Biochemist: The target is a Lysinibacillus protein containing a bacterial type II secretion system protein E domain, and we may be looking at only part of it.

Target sequence: MQNFETVVEKKCEQLLLKAYHFGASDLLLVPESVRYRIYFRKYDKLLQAGELPNELAERMISFYKFLAALDISERRKPQSGSFQKAMEQDQYAFRVSTLPSVFFKESLIIL

Starting nanobody, numbered sequentially along the chain: QVQLVESGGGLVQAGGSLRLSCTASGRIFSNFPMAWFRQAPGKERDRVSAISPSQSLTWYHDSVKGRFTISRDNAKNTVYLQMNSLKPEDTAVYYCAAIVLYDDDDGDRIQYWGQGTQVTVSS

Folding the sequences together gives this model.
Amino acid sequence: MQNFETVVEKKCEQLLLKAYHFGASDLLLVPESVRYRIYFRKYDKLLQAGELPNELAERMISFYKFLAALDISERRKPQSGSFQKAMEQDQYAFRVSTLPSVFFKESLIIL
Amino acid sequence: QVQLVESGGGLVQAGGSLRLSCTASGRIFSNFPMAWFRQAPGKERDRVSAISPSQSLTWYHDSVKGRFTISRDNAKNTVYLQMNSLKPEDTAVYYCAAIVLYDDDDGDRIQYWGQGTQVTVSS
Repeated sequence: MQNFETVVEKKCEQLLLKAYHFGASDLLLVPESVRYRIYFRKYDKLLQAGELPNELAERMISFYKFLAALDISERRKPQSGSFQKAMEQDQYAFRVSTLPSVFFKESLIIL
Repeated sequence: QVQLVESGGGLVQAGGSLRLSCTASGRIFSNFPMAWFRQAPGKERDRVSAISPSQSLTWYHDSVKGRFTISRDNAKNTVYLQMNSLKPEDTAVYYCAAIVLYDDDDGDRIQYWGQGTQVTVSS
């Protein structure tokens, strides 16, 4: 139980690293009725990169919103923020945007 | 249950330094994202800094960036805020918070708060 937040942090970092090594310009988490889809944008094309169960995806979105100082409870308005992370030898700034969806779900976009 | 106790506040002249500490008791501290908030009189509580469970990710409000440093010692269940180059505008009650990544049954964010420690910066 106590390791769940650490697992969420690790999965968030692994997903960022995967998008980075893929060369994605954007990472998207998009809700569907029974799951979230992961997309990487590259060369202006969206490429499906996986899927996540709803519970895990929602906690990962909460973690990214925490990092970017967004209002975690606010799901009905678009929000934007940023955080910095050292990737290999450099500091990178990641912009986090949320877009409302139906039933208080939201898409998350990381640039 | 988690209890958070802040310490290290006080009165300091502008340009001075203080180090705040927040020690957690109860459930495991190392699994929570941690943050410092502050509230000046008549203002809303604002987030000053945050640190991830692993310490690999930190965040700073623009008003304190370059002057404040957040760190944590998971073995001691303690999070720190080193505050340098203090300004009168930094005067506030500072609160430590532990952040839970899920909502309760009513959709409200679950957070644990300390009682706060006063920081006063005189000109």

Where is the site?

Structural biologist: It spans the target's N-terminal helix, with acidic E5, E9 and E13, a helix carrying hydrophobic F63, F66 and L67, and a strand around Q84. All structures and binding outcomes here are computed predictions, not measurements.

Biochemist: The first round is Y102N, in the binder's CDR3, where tyrosine rests against target R59. Does predicted affinity go up or down?

Structural biologist: Neither, it seems. N102 trades that contact for a backbone hydrogen bond to target E5, suggesting the tyrosine contributes little. The starting design remains the parent sequence.

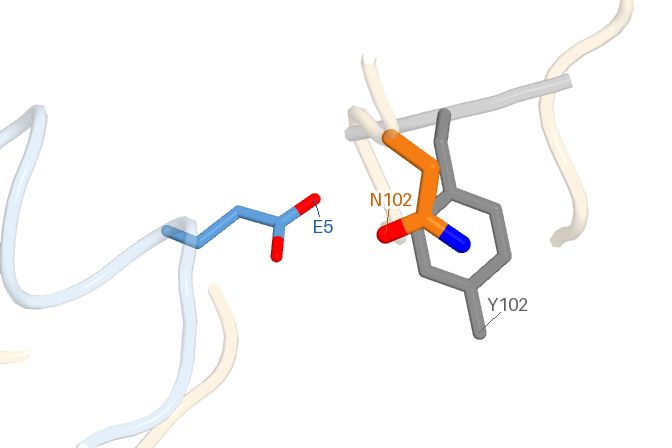
Y102N near target E5, with the old binder overlaid on the new pose; in close-ups the old side chain is gray, the new one orange and target residues blue. These views use one predicted model apiece and draw its polar contacts as dashes; the text goes by what most predictions agree on, which may be fewer bonds.

Biochemist: In CDR1, binder I28 touches target Q2, and N31 hydrogen-bonds to Q2 and T6. What affinity change is expected for I28K+N31F?

Structural biologist: None to speak of. K28 finds no lasting partner, while F31 lies against target M1 and N3, perhaps offsetting the lost bonds. Neither is kept.

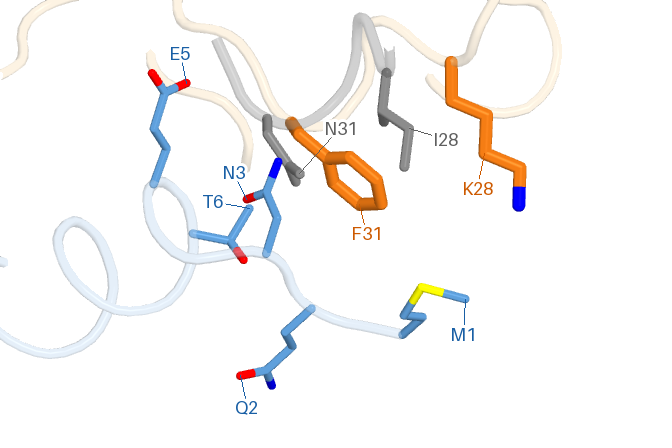
I28K+N31F beside target M1, Q2, N3, E5 and T6.

Biochemist: Binder S56, in CDR2, hydrogen-bonds to target E9 and E13, and L101, in CDR3, contacts E5, S62 and F63. Would S56L+L101I be a stronger or weaker candidate?

Structural biologist: It is predicted to be equivalent. L56 gives up those bonds and only grazes the target, while I101 meets S62, F63 and F66. The effects could be small or could cancel. The parent sequence stands.

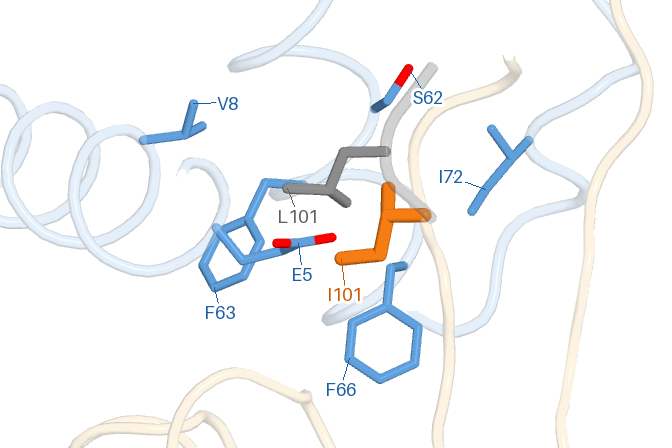
L101I among target E5, V8, S62, F63, F66 and I72.

Biochemist: Back to binder Y102, against target R59. Tell me what Y102F does to affinity.

Structural biologist: It raises predicted affinity greatly. F102 nestles among target F4, E5, V8, R59 and F63, its backbone bonding to E5, and binder S56 gains a backbone bond with target A86. Shedding the hydroxyl probably lets the ring settle into this largely nonpolar patch. This becomes the parent sequence.

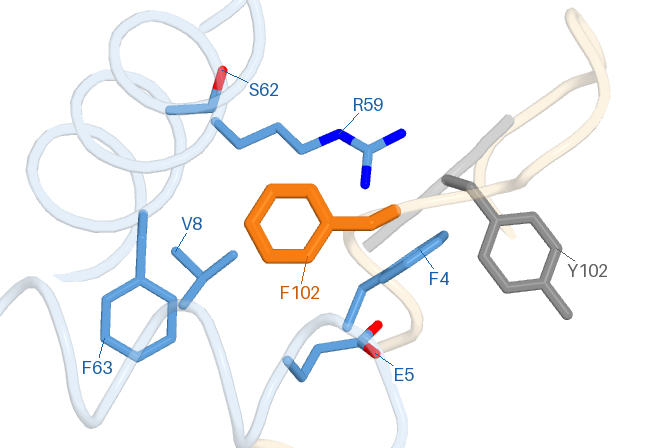
Y102F with target F4, E5, V8, R59, S62 and F63, the old binder overlaid on the new pose.

Biochemist: Binder L101 now lies against target F63 and F66, and F102 occupies that patch, both with backbone bonds to E5. Does L101Y+F102P push affinity up or down?

Structural biologist: Sharply down in the prediction, with no reliable pose to interpret. Proline lacks both the aromatic ring and the backbone NH, and tyrosine may be too bulky, but their effects can't be separated.

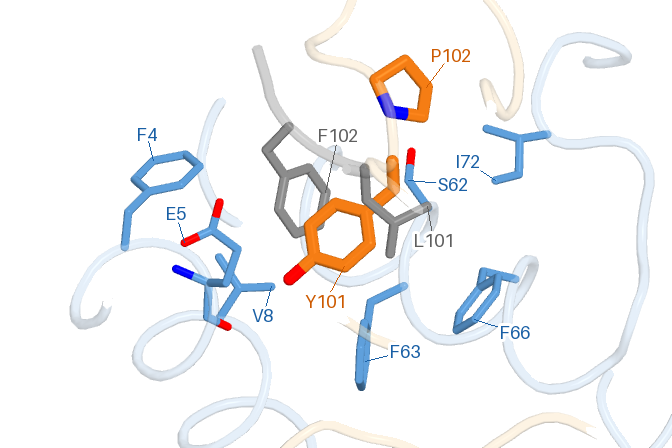
L101Y+F102P with target F4, E5, V8, S62, F63, F66 and I72.

Biochemist: Binder N31 touches target N3, and W59, in CDR2, covers L67, A68 and A69. What change is expected for N31H+W59F?

Structural biologist: A decrease. H31 adds hydrogen bonds to N3, but F59 reaches only A69. The smaller ring's reduced coverage is a plausible cause, though it isn't tested alone.

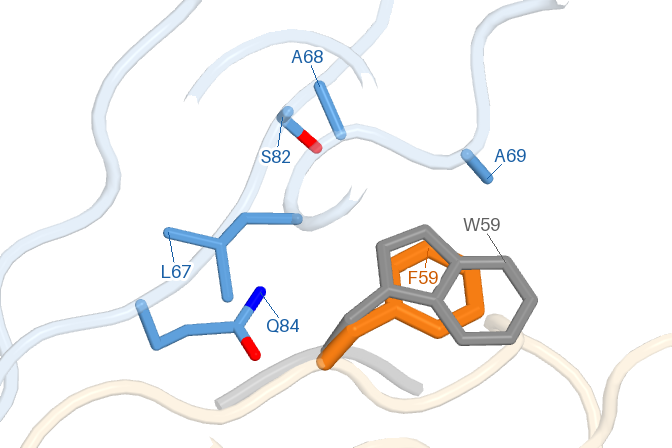
W59F near target L67, A68, A69, S82 and Q84.

Biochemist: Take N31H+S56T, with binder N31 against target N3, and S56 bonding to E13 and the A86 backbone. Stronger or weaker?

Structural biologist: Stronger, the models suggest. T56 keeps both bonds, while H31 only brushes the target's N-terminal end. Threonine's branching might steady the loop, but the contacts don't show which substitution helps. Both enter the parent sequence.

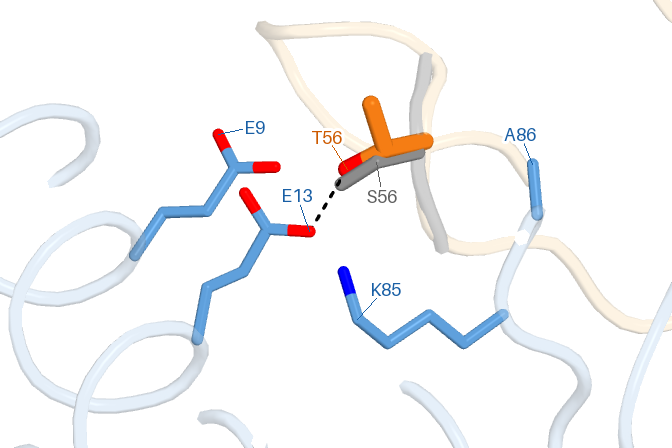
S56T beside target E9, E13, K85 and A86.

Biochemist: Binder V100, in CDR3, scarcely reaches target E5. Tell me what V100L does to affinity.

Structural biologist: It lowers predicted affinity severely. L100 has no stable target contact, binder F102 loses target F4 and F63, and binder P33 loses E5. Valine probably supports the loop shape that positions F102.

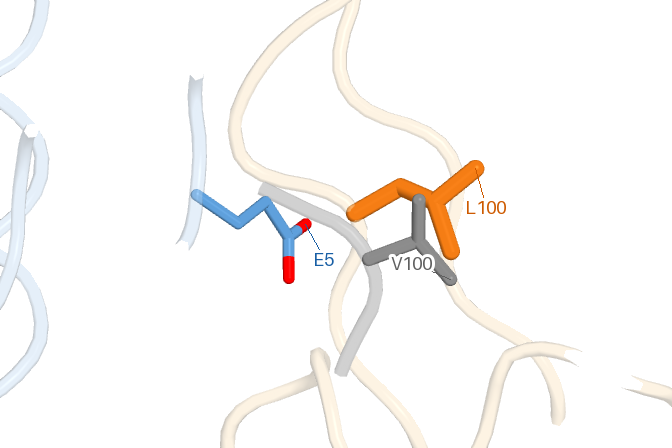
V100L near target E5.

Biochemist: Binder R109, also in CDR3, leans on target I72. Is affinity up or down with R109L?

Structural biologist: Far down, as modelled. Leucine still meets I72, so that contact doesn't explain it. Binder L101 loses its backbone bond to target E5, hinting that arginine helps organize CDR3.

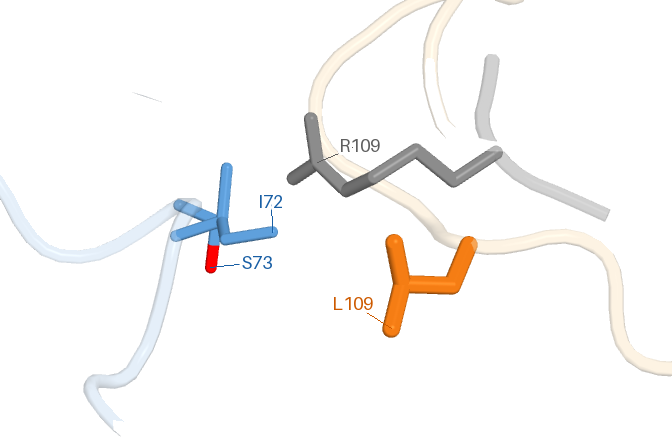
R109L beside target I72 and S73.

Biochemist: Binder D104, in the same loop, touches target F4. What is the expected change for D104L?

Structural biologist: A decrease. Though greasier, L104 leaves F4 and merely skims target R59. Aspartate may suit the loop's conformation, or the nearby positive charge, better.

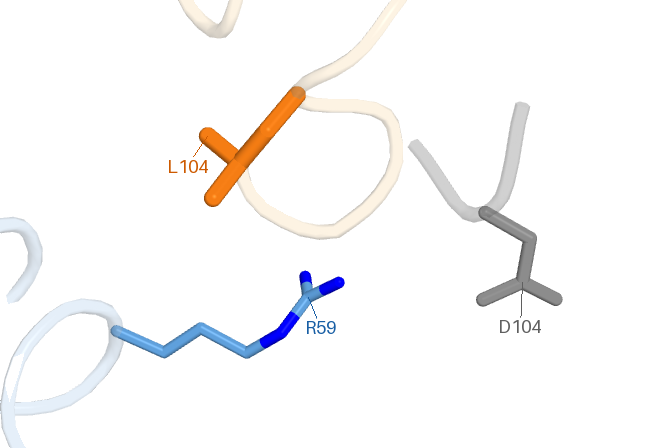
D104L near target R59, with the old binder overlaid on the new pose.

Biochemist: Binder F102 sits among target F4, E5, V8, R59 and F63. Would F102L be stronger or weaker?

Structural biologist: Much weaker in the prediction, and no trustworthy pose emerges. Hydrophobicity alone appears insufficient; the patch seems to favor phenylalanine's flat, unsubstituted ring.

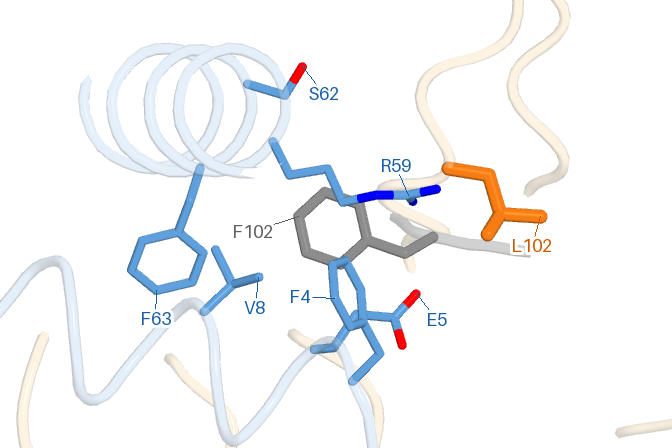
F102L with target F4, E5, V8, R59, S62 and F63.

Biochemist: Binder L57, in CDR2, contacts target E13, L67, F83 and K85. Tell me what L57A does to affinity.

Structural biologist: It cuts predicted affinity heavily. A57 retains only L67. Binder R47 and W59 lose their hold on L67, and T56 switches its hydrogen bond from E13 to K85. Leucine likely fills the space between the target's helices and strand, anchoring its neighbors.

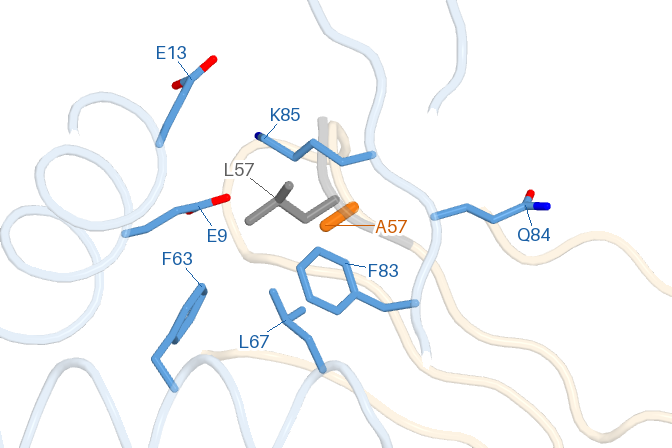
L57A among target E9, E13, F63, L67, F83, Q84 and K85.

Biochemist: Consider binder R109 again, against target I72. Does R109G move affinity up or down?

Structural biologist: Down, by the prediction. Glycine loses I72 and may loosen the loop. Yet leucine keeps that contact and fares worse, so arginine presumably offers more than packing.

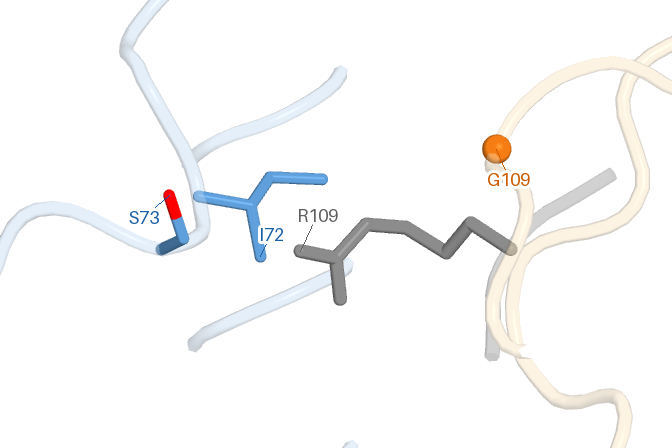
R109G near target I72 and S73.

Biochemist: Binder S54, in CDR2, hydrogen-bonds to target E9 through both backbone and side chain. What change is expected for S54N?

Structural biologist: A large decrease. N54 keeps the E9 bonds and adds one to E13, but binder P33 loses target E5 and F102 loses F4. The larger side chain may nudge the binder out of position.

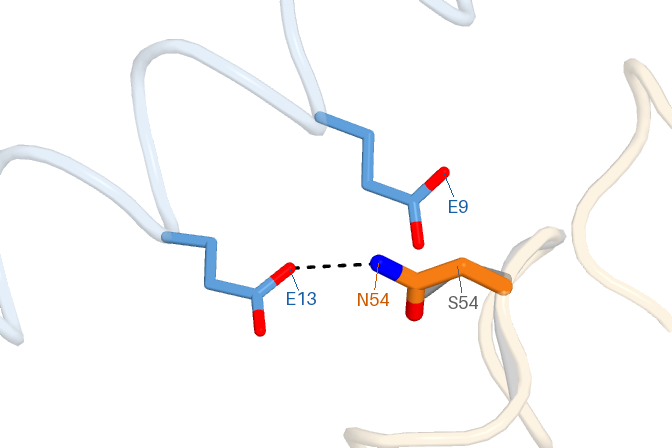
S54N beside target E9 and E13.

Biochemist: And S54K, replacing that same E9-bonded serine? Stronger or weaker?

Structural biologist: Predicted to be much weaker. K54 forms a salt bridge with target E13 and keeps the backbone bond to E9, but loses the side-chain bond. Together with asparagine, this suggests a small hydroxyl fits here better than extra reach or complementary charge.

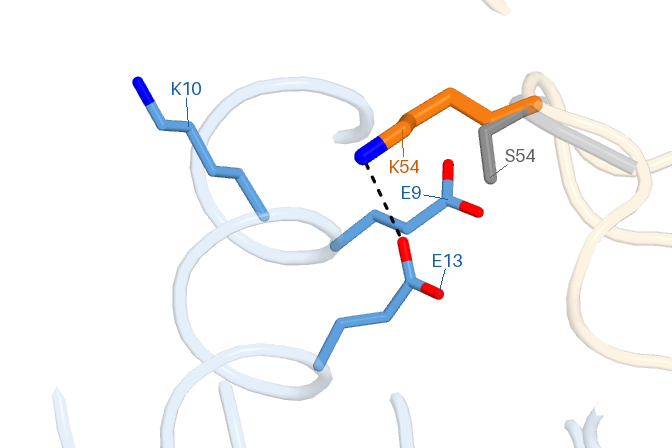
S54K near target E9, K10 and E13.

Biochemist: Binder L101 rests on target F63 and F66, with a backbone bond to E5. Tell me what L101F does to affinity.

Structural biologist: It lowers computed affinity substantially. F101 keeps the bond and touches E5, S62, F66 and I72, but leaves F63, while binder F102 loses its packing with F4 and E5. The ring probably crowds its neighbor, whereas the leucine-sized isoleucine appears tolerated in the earlier pair.

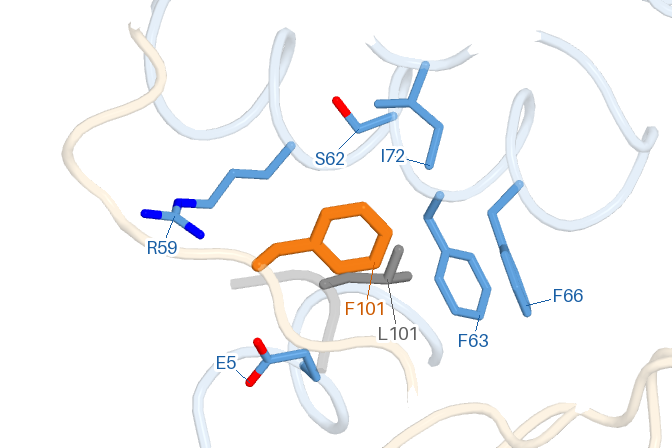
L101F among target E5, R59, S62, F63, F66 and I72.

Biochemist: Binder T58, in CDR2, pairs backbone to backbone with target Q84. Up or down for T58V?

Structural biologist: Predicted affinity goes down. V58 preserves the pairing and adds packing on Q84, so the contacts don't account for it. The hydroxyl may simply suit these polar surroundings better.

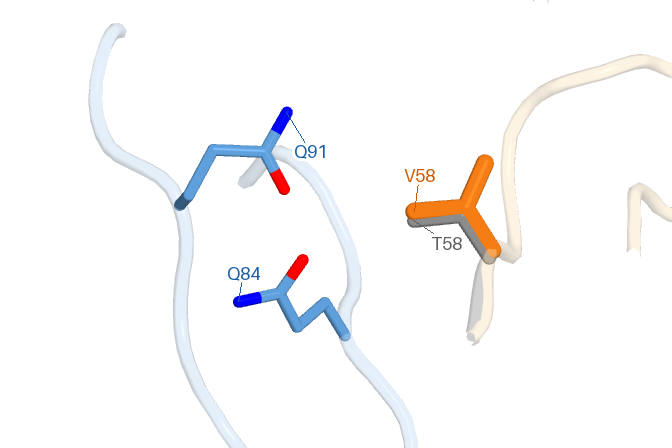
T58V beside target Q84 and Q91.

Biochemist: Binder F32, in CDR1, makes only glancing contact with target E5. What change is expected for F32L?

Structural biologist: An increase. L32 packs against E5, and binder H31 and P53 both gain contact with target T6. The smaller side chain probably lets these loops sit closer to the helix. F32L joins the parent sequence.

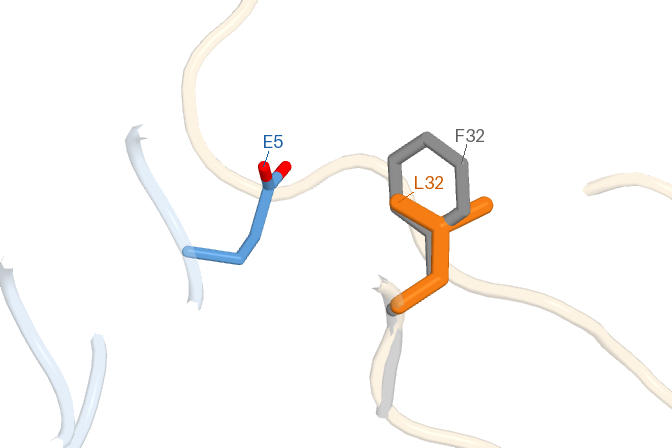
F32L near target E5.

Biochemist: Binder P53, in CDR2, now rests on target T6, while V100 hardly touches E5. Would P53I+V100L be stronger or weaker?

Structural biologist: Much weaker, the models indicate. I53 contacts E5, T6 and E9, and L100 stays marginal, but binder H31 loses T6, L57 loses E13 and F102 loses F4. V100L is unfavorable alone and could explain the drop, leaving P53I's effect uncertain.

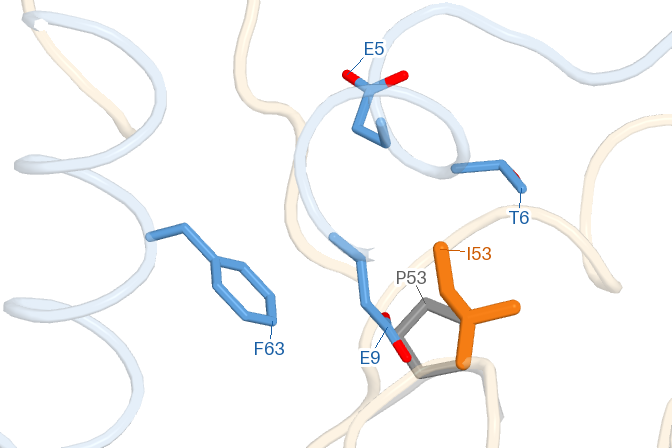
P53I with target E5, T6, E9 and F63.

Biochemist: Which design is best overall?

Structural biologist: The one carrying N31H+F32L+S56T+Y102F. It is predicted to bind far better than the start, with a confidently modelled interface.

Final sequence: QVQLVESGGGLVQAGGSLRLSCTASGRIFSHLPMAWFRQAPGKERDRVSAISPSQTLTWYHDSVKGRFTISRDNAKNTVYLQMNSLKPEDTAVYYCAAIVLFDDDDGDRIQYWGQGTQVTVSS

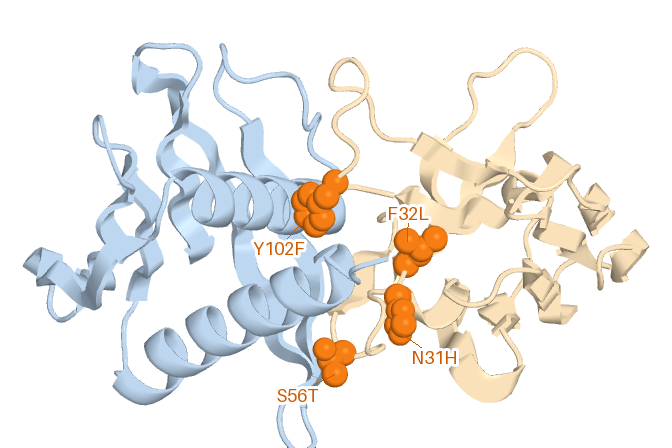
The whole final complex, with the target pale blue, the binder pale orange and side chains differing from the start as orange spheres.

Biochemist: So what does this target want from a binder?

Structural biologist: The predictions favor closely fitted hydrophobic side chains: phenylalanine at binder 102 against target F4, V8 and F63, leucine at 101 over F63 and F66, and leucine at 57 between L67 and F83. Tryptophan at 59 also appears useful across target residues 67 to 69.

Along the target's acidic helix, they favor small hydroxyls on the binder, with S52 and S54 bonding to E9 and T56 to E13, plus leucine at 32 against E5. Binder T56 and T58 make backbone bonds to the target strand. H31 meets target N3 and T6, though its benefit is inseparable from T56's.

They also favor retaining binder V100, D104 and R109, whose sparse contacts seem to understate their roles. They disfavor enlarging binder 54, 100 or 101, trimming 57, losing the ring at 102, and making 58, 104 or 109 hydrophobic. An added contact often fails to help in these models, especially when F102 slips from its place.